# An antibody against a Bacteroides DUF3791 protein

Our target was a DUF3791 domain-containing protein from Bacteroides. Its site consisted mostly of strands and neighbouring loops, mixing hydrophobic and charged side chains.

The target sequence: MSLINQFNKIENMKAIYNHMKFIIKNDFPEIGVYLYVFQKGKCIADYLQDDSSLCKEVALEEYGVPMDIWQESEDN

The starting antibody Fv: VH: EVQLVQSGAEVKKPGSSVKVSCKASGGTFSSYYISWVRQAPGQGLEWMGGILGSSGRANYAQKFQGRVTITADESTSTAYMELSSLRSEDTAVYYCARREQNQKEEDIWGQGTLVTVSS VL: NFMLTQPHSVSESPGKTVTISCTRSSGSIGEFLVYWYQQRPGSAPTTVIYRNDERPSGVPDRFSGSIDSSSNSASLTISGLKTEDEADYYCQSKDINSGALVFGGGTKLTVL

Predicted complex (target, then binder):
């Protein structure tokens, strides 16, 4: 279990789809993983999920984002 | 319609602890983030922390880290906030608020619980 | 960590329009959702705007929210002002780095 934590660095994921930007970010590991949705440079939704896989499912269900376009992001 | 019903007012001595409850009447916490927010007399709203009902994981404002514990009992749809080492400046109305985790609904607030800390 | 700064008080006459500003001290106001709450004396807050500009059912369409990137602020606009709108108003956003919810200092609206 502790070795998993050494390899589980915070990984931001990004997708651009239908003129929107999608960011998956582990803002607060103690609570969960956020999906942020941006349109025209402004956040229009956030979703709090148990993990990044669920965030991708929300993005697919609500916005049609394909599962295979997510990329790792150095979002700083 | 869902209402958040909080426990009644309390009078506490410095150095003691208080535990406030917040029950969803006619609803659930399973897909909600439950925040605790306090308001000292004549002052603004101050976020203390919250808990995601589905996971039972809580986060806390840095100011309250170490003094506040937030828990939830999904089977009774009740959240709890416990604040320890009370001081006179902890005198406030303590609110719970419920936010749907996928933002499909507006927030709803409990009626508030007055906690008075005096000797 | 950032602050949300609101004017301490605003006043305006019935029927007029008032705008309450909420200025973010660091980072972009547009990076996260802004919420607005109304609190009448002795009462719990209630939501008047969520997700920047959405109105809950039952909130009149004379309430509107907006984001202005150039001033790094959010605004609550109340048109057709009524005496029942007299209340304290709070904006709220989130700090991405800590996950903390951040409230503005509050604005007392007086309708004269």
């Amino acid at each position: 279990m502790s070795l998993i934590n050494q390899f589980n660095k915070i990984e931001n994921m990004k997708a651009i789809y239908n003129h929107m930007k999608f960011i998956i970010k582990n803002d607060f590991p103690e609570i969960g993983v956020y999906l942020y949705v941006f349109q025209k440079g402004k956040c229009i939704a956030d979703y709090l999920q148990d993990d990044s896989s669920l965030c991708k499912e929300v993005a697919l269900e609500e916005y049609g984002v394909p599962m295979d376009i997510w990329q790792e992001s150095e979002d700083n | 319609e869902v209402q958040l019903v909080q426990s009644g007012a309390e009078v506490k001595k410095p150095g003691s602890s208080v535990k406030v409850s917040c029950k969803a009447s006619g609803g659930t916490f399973s897909s909600y983030y439950i925040s605790w927010v306090r308001q000292a007399p004549g002052q603004g709203l101050e976020w203390m922390g919250g808990i995601l009902g589905s996971s039972g994981r809580a986060n806390y404002a840095q100011k309250f880290q170490g003094r506040v514990t937030i828990t939830a009992d999904e089977s009774t749809s009740t959240a709890y906030m416990e604040l320890s080492s009370l001081r006179s400046e902890d005198t406030a109305v303590y609110y719970c608020a419920r936010r749907e985790q996928n933002q499909k609904e507006e927030d709803i607030w409990g009626q508030g619980t007055l906690v008075t800390v005096s000797s | 960590n950032f602050m949300l700064t609101q004017p301490h008080s605003v006043s305006e006459s019935p029927g007029k329009t008032v705008t309450i500003s909420c200025t973010r001290s660091s980072g972009s106001i547009g990076e996260f959702l802004v919420y607005w709450y109304q609190q009448r004396p002795g009462s719990a807050p209630t939501t008047v705007i969520y997700r920047n500009d959405e109105r809950p059912s039952g909130v009149p369409d004379r309430f509107s929210g907006s984001i202005d990137s150039s001033s790094n602020s959010a605004s609550l606009t109340i048109s057709g002002l009524k005496t029942e709108d007299e209340a304290d108003y709070y904006c709220q956003s989130k700090d991405i780095n800590s996950g903390a919810l951040v409230f503005g200092g509050g604005t007392k609206l007086t309708v004269l």

Antibody residues are labelled heavy or light, target residues have no label, and numbering is sequential along each chain rather than following an antibody scheme. All structures and binding effects here were predicted by computation, and none was measured. Each variant was compared with the best design so far, the reference.

## The strands and the I31 loop

We began with light N52D and N97S. Light N52 had hydrogen-bonded to the C43 backbone, while light N97 grazed K25 and D27. Against the reference, predicted binding was weaker. The aspartate formed a salt bridge with K42, perhaps a poor trade for the backbone bond, and the serine found no lasting partner.

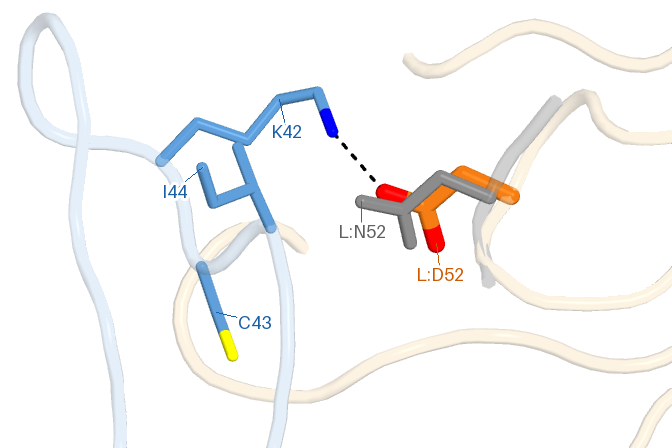
Light N52D beside K42, C43 and I44, with the old side chain gray, the new one orange and target residues blue. Only one of the repeated predictions is pictured each time, with dashes for its possible hydrogen bonds; the discussion ignores those that don't recur across predictions.

Next came heavy L52D and S54K with light L33K and I96F. Heavy L52 had rested against I31 and L48, heavy S54 near D50, light L33 along C43 through D46, and light I96 against K25. This variant showed far poorer predicted binding. No reliable pose emerged, possibly because charges replaced two packed leucines.

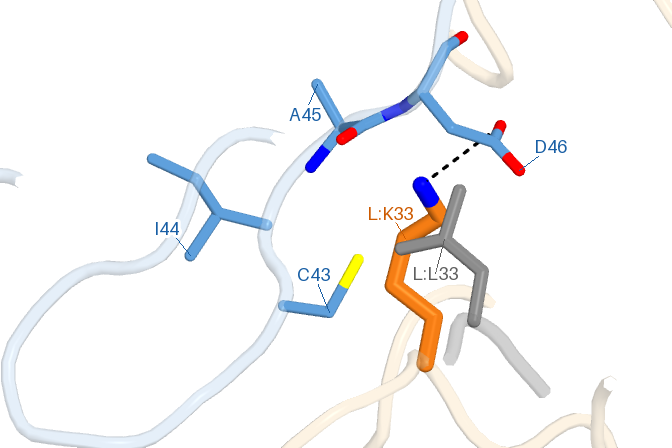
Light L33K beside C43, I44, A45 and D46.

We then evaluated heavy R57Y and N59T. Both old residues had touched I31, the arginine also E30 and the asparagine F28. This binder was predicted to bind far more weakly. Tyrosine kept the arginine's partners, but threonine only brushed I31, and heavy Y33 lost that contact. Thinner packing on this loop may have been responsible.

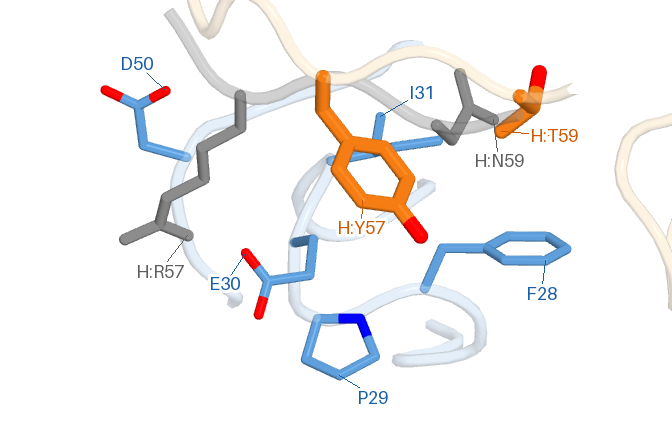
Heavy R57Y and N59T beside F28, E30 and I31.

Light L33Y and I96K replaced the side chains lying on C43 through D46 and on K25. The short version: likely much worse binding. The antibody again could not be placed with confidence. Tyrosine may have crowded the strand, though neither change was tested alone.

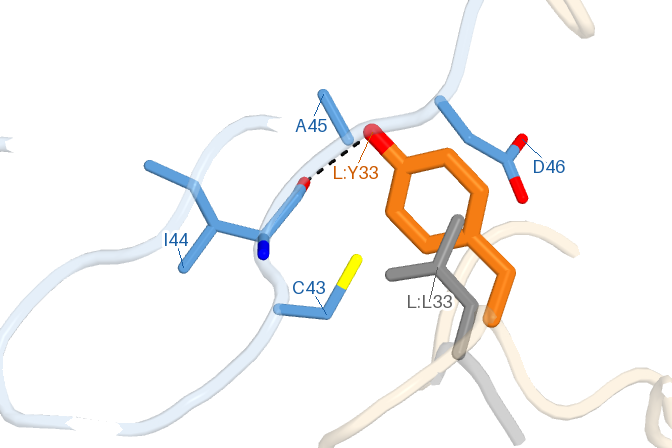
Light L33Y beside C43, I44, A45 and D46.

## Heavy CDR3 and the light-chain loops

Heavy Q101K and light I96R replaced a glutamine hydrogen-bonded to the L48 backbone and the isoleucine on K25. Together they made predicted binding stronger, and this variant became the reference. The contacts did not explain why: the lysine only skimmed D46 through Q49, and the arginine sat near the similarly charged K25.

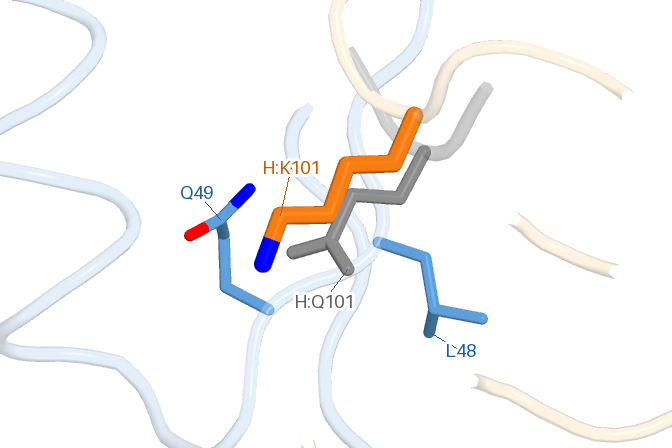
Heavy Q101K beside L48 and Q49.

Heavy K101H and light N52W replaced that loosely engaged lysine and the asparagine bonded to C43. Predicted affinity was greatly diminished. Histidine remained loosely engaged, while tryptophan kept the backbone bond and added packing on K42, so the contacts offered no clear reason.

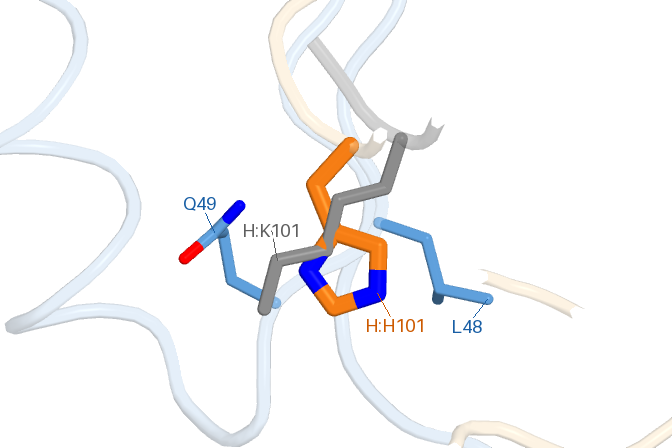
Heavy K101H beside L48 and Q49.

Light N52D, at the C43 contact, returned with light K94N. That lysine had packed against Y34, hydrogen-bonded to Y36 and paired with D46. Compared with the reference, modelled binding was weaker. The aspartate again paired with K42, and the asparagine scarcely reached Y34, suggesting it was too short for this position.

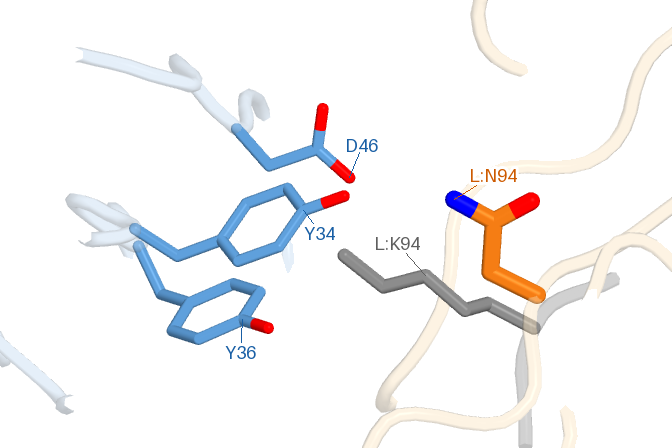
Light K94N beside Y34, Y36 and D46.

Light N52D was then combined with light R96I, altering the C43 contact and removing the arginine near K25. The variant showed poorer predicted binding. Isoleucine packed against K25 again, so relieving the like charges apparently did not offset exchanging the C43 bond for the K42 salt bridge.

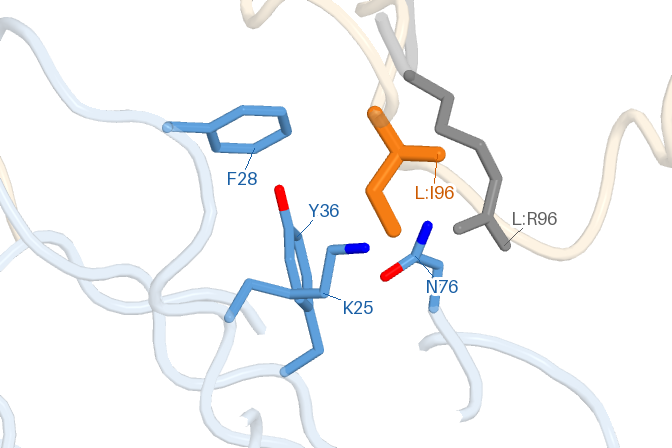
Light R96I beside K25, F28, Y36 and N76.

## Heavy CDR2 and the target's tyrosines

We next evaluated heavy L52Y and light N97S, where leucine had touched L48 and asparagine had grazed F28. This binder was predicted to bind more strongly and became the reference. Tyrosine lay against I31, L48, Q49 and D50, hydrogen-bonding to D50 and the L48 backbone, while heavy Y33 and S55 gained contact with I31. The serine had no stable partner, so the tyrosine's ring and hydroxyl probably supplied the gain, although they were not tested separately from it.

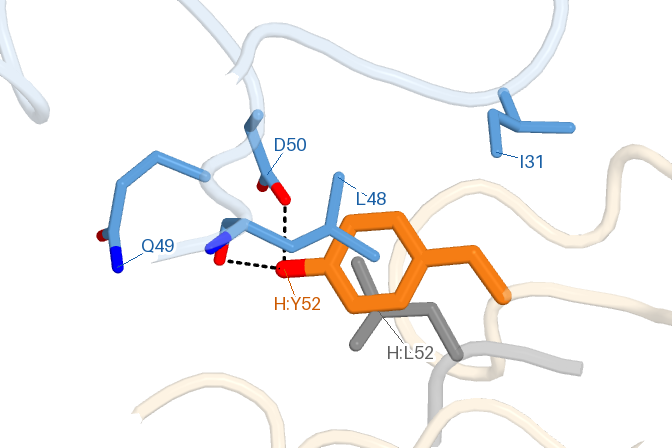
Heavy L52Y beside I31, L48, Q49 and D50.

Heavy S54R and N59M arrived with light G30E and R96F. In that order, the old residues had contacted D50, I31, the C43 backbone and the N76 backbone. In short, binding was likely worse. Arginine paired with D50, methionine moved to F28, glutamate added packing on K42, and phenylalanine met K25. Losing the I31 and N76 contacts may have outweighed these additions.

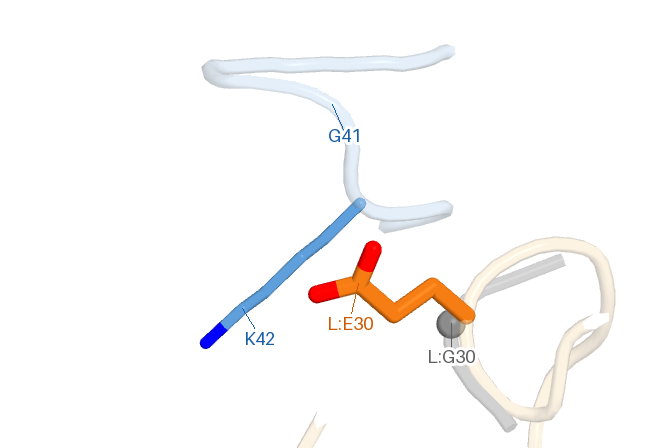
Light G30E beside G41 and K42.

Then came heavy S55T with light F32A, K94M and G99I. The serine had bonded to the I31 backbone, phenylalanine and lysine had contacted Y36, and glycine had no regular partner. These changes made modelled binding stronger, and all entered the reference. Threonine kept its bond and reached D50. Alanine left Y36, but methionine covered Y34 and Y36, isoleucine met Y34, and light R96 settled against Y36. Nonpolar packing on these rings plausibly helped.

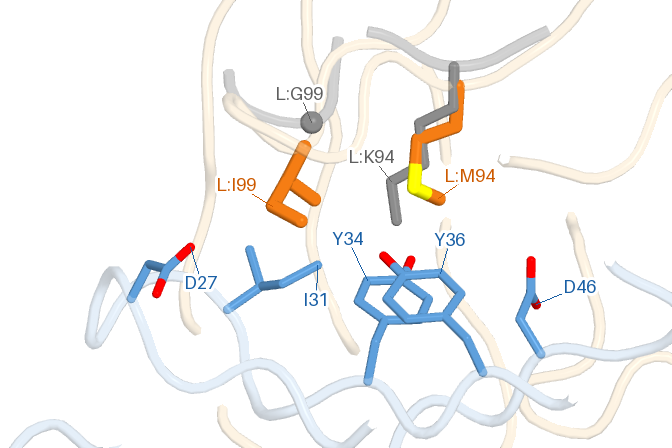
Light K94M and G99I beside Y34, Y36 and D46.

Heavy Y52L and light M94K reverted the tyrosine spanning I31 and L48 through D50, and the methionine covering Y34 and Y36. Predicted affinity fell below the reference. Leucine held only L48, and heavy T55 lost its contacts. Lysine regained the D46 salt bridge but left Y34, so lost packing probably outweighed the charge pair.

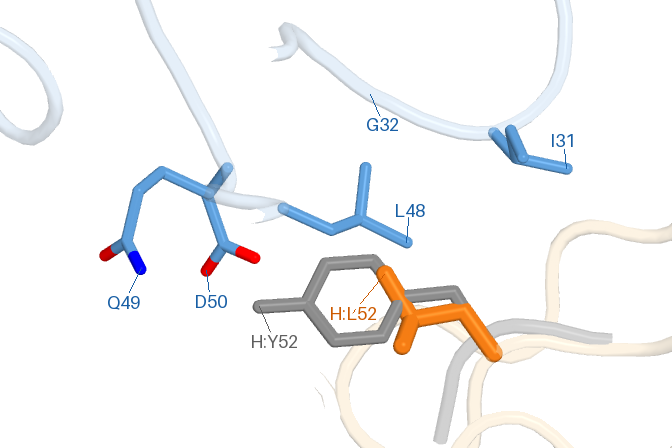
Heavy Y52L beside I31, L48, Q49 and D50.

## Around L48, D50 and K42

Heavy Y52R and light N52D replaced the same tyrosine and the asparagine bonded to C43. Versus the reference, computed binding was weaker. Salt bridges formed with D50 and K42, but those positions' bonds to the L48 and C43 backbones disappeared, as did hydrogen bonds from heavy S54 and T55. The neutral network seemed the better fit.

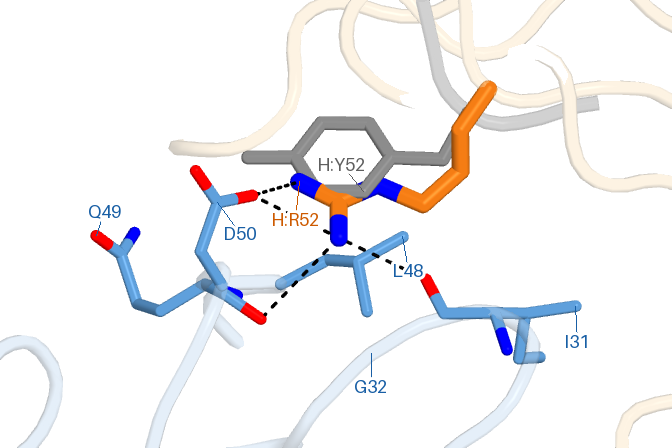
Heavy Y52R beside I31, L48, Q49 and D50.

Heavy K101E and light G30L altered residues whose backbones, in this reference, bonded to L48 and C43. The variant showed poorer modelled binding. Leucine kept the C43 bond and added packing on G41 and K42. Glutamate barely reached L48, however, and heavy Y33 and Y52 also lost interactions there, which may explain the decline.

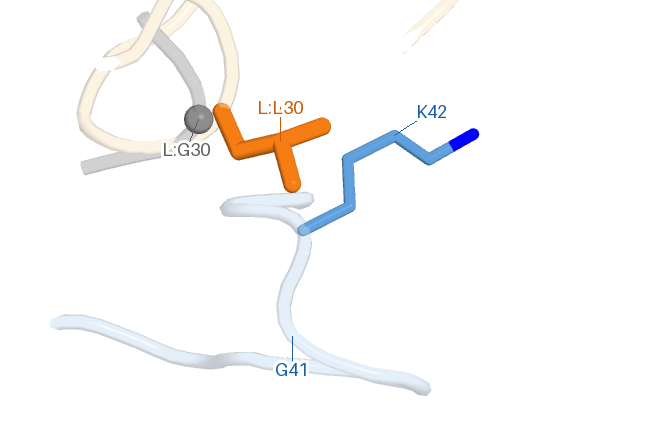
Light G30L beside G41 and K42.

We also evaluated heavy Y52H, S54R and Q103R with light S97R. The tyrosine had spanned I31 and L48 through D50, heavy S54 and Q103 had bonded to D50 and D46 respectively, and light S97 had brushed F28. This binder was predicted to bind far more weakly. The new heavy-chain arginines paired with those aspartates and the light-chain one remained peripheral. Histidine kept only the packing on I31 and L48, and heavy T55 lost its backbone bond, again suggesting that salt bridges could not replace this network.

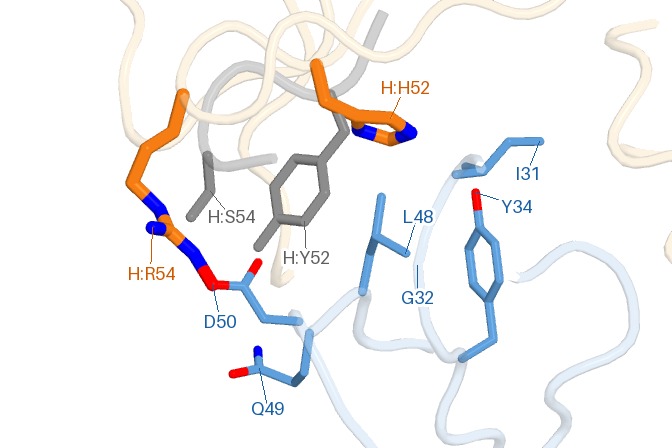
Heavy Y52H and S54R beside I31, L48, Q49 and D50.

## The whole interface

The best design carried heavy L52Y, S55T and Q101K with light F32A, K94M, I96R, N97S and G99I. It was predicted to bind far better than the start, with a confidently modelled interface.

Its sequence: VH: EVQLVQSGAEVKKPGSSVKVSCKASGGTFSSYYISWVRQAPGQGLEWMGGIYGSTGRANYAQKFQGRVTITADESTSTAYMELSSLRSEDTAVYYCARREKNQKEEDIWGQGTLVTVSS VL: NFMLTQPHSVSESPGKTVTISCTRSSGSIGEALVYWYQQRPGSAPTTVIYRNDERPSGVPDRFSGSIDSSSNSASLTISGLKTEDEADYYCQSMDRSSIALVFGGGTKLTVL

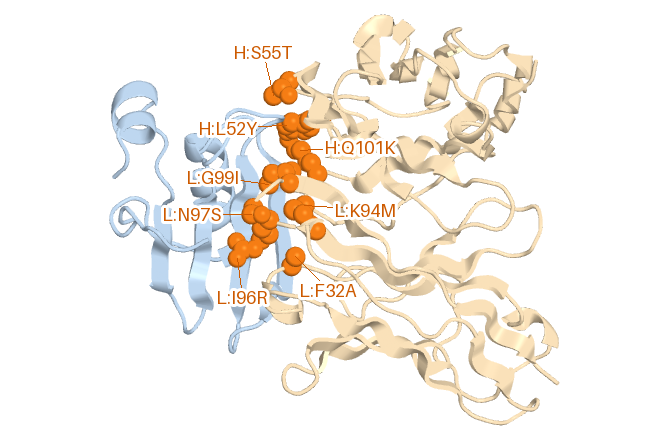
The final complex, with the target pale blue, the binder pale orange and side chains that differ from the start as orange spheres.

So what did this target want? The predictions favored tyrosine at heavy 52, spanning I31, L48 and D50, with small hydroxyl side chains at heavy 54 and 55 and with heavy R57 and N59 retained on the I31 loop. Heavy K101 held the L48 backbone, polar heavy N102 and Q103 bonded to Q49 and D46, and heavy K104 paired with E62. On the light chain, they favored leucine at 33 along the strand, asparagine at 52 for the C43 backbone, hydrophobic side chains at 94 and 99 over the target's tyrosines, and arginine at 96 despite nearby K25.

They disfavored variants that put charge or bulk at light 33, replaced heavy Y52, or traded hydrogen bonds for salt bridges. Because the changes always came in groups, each of these preferences remained an inference.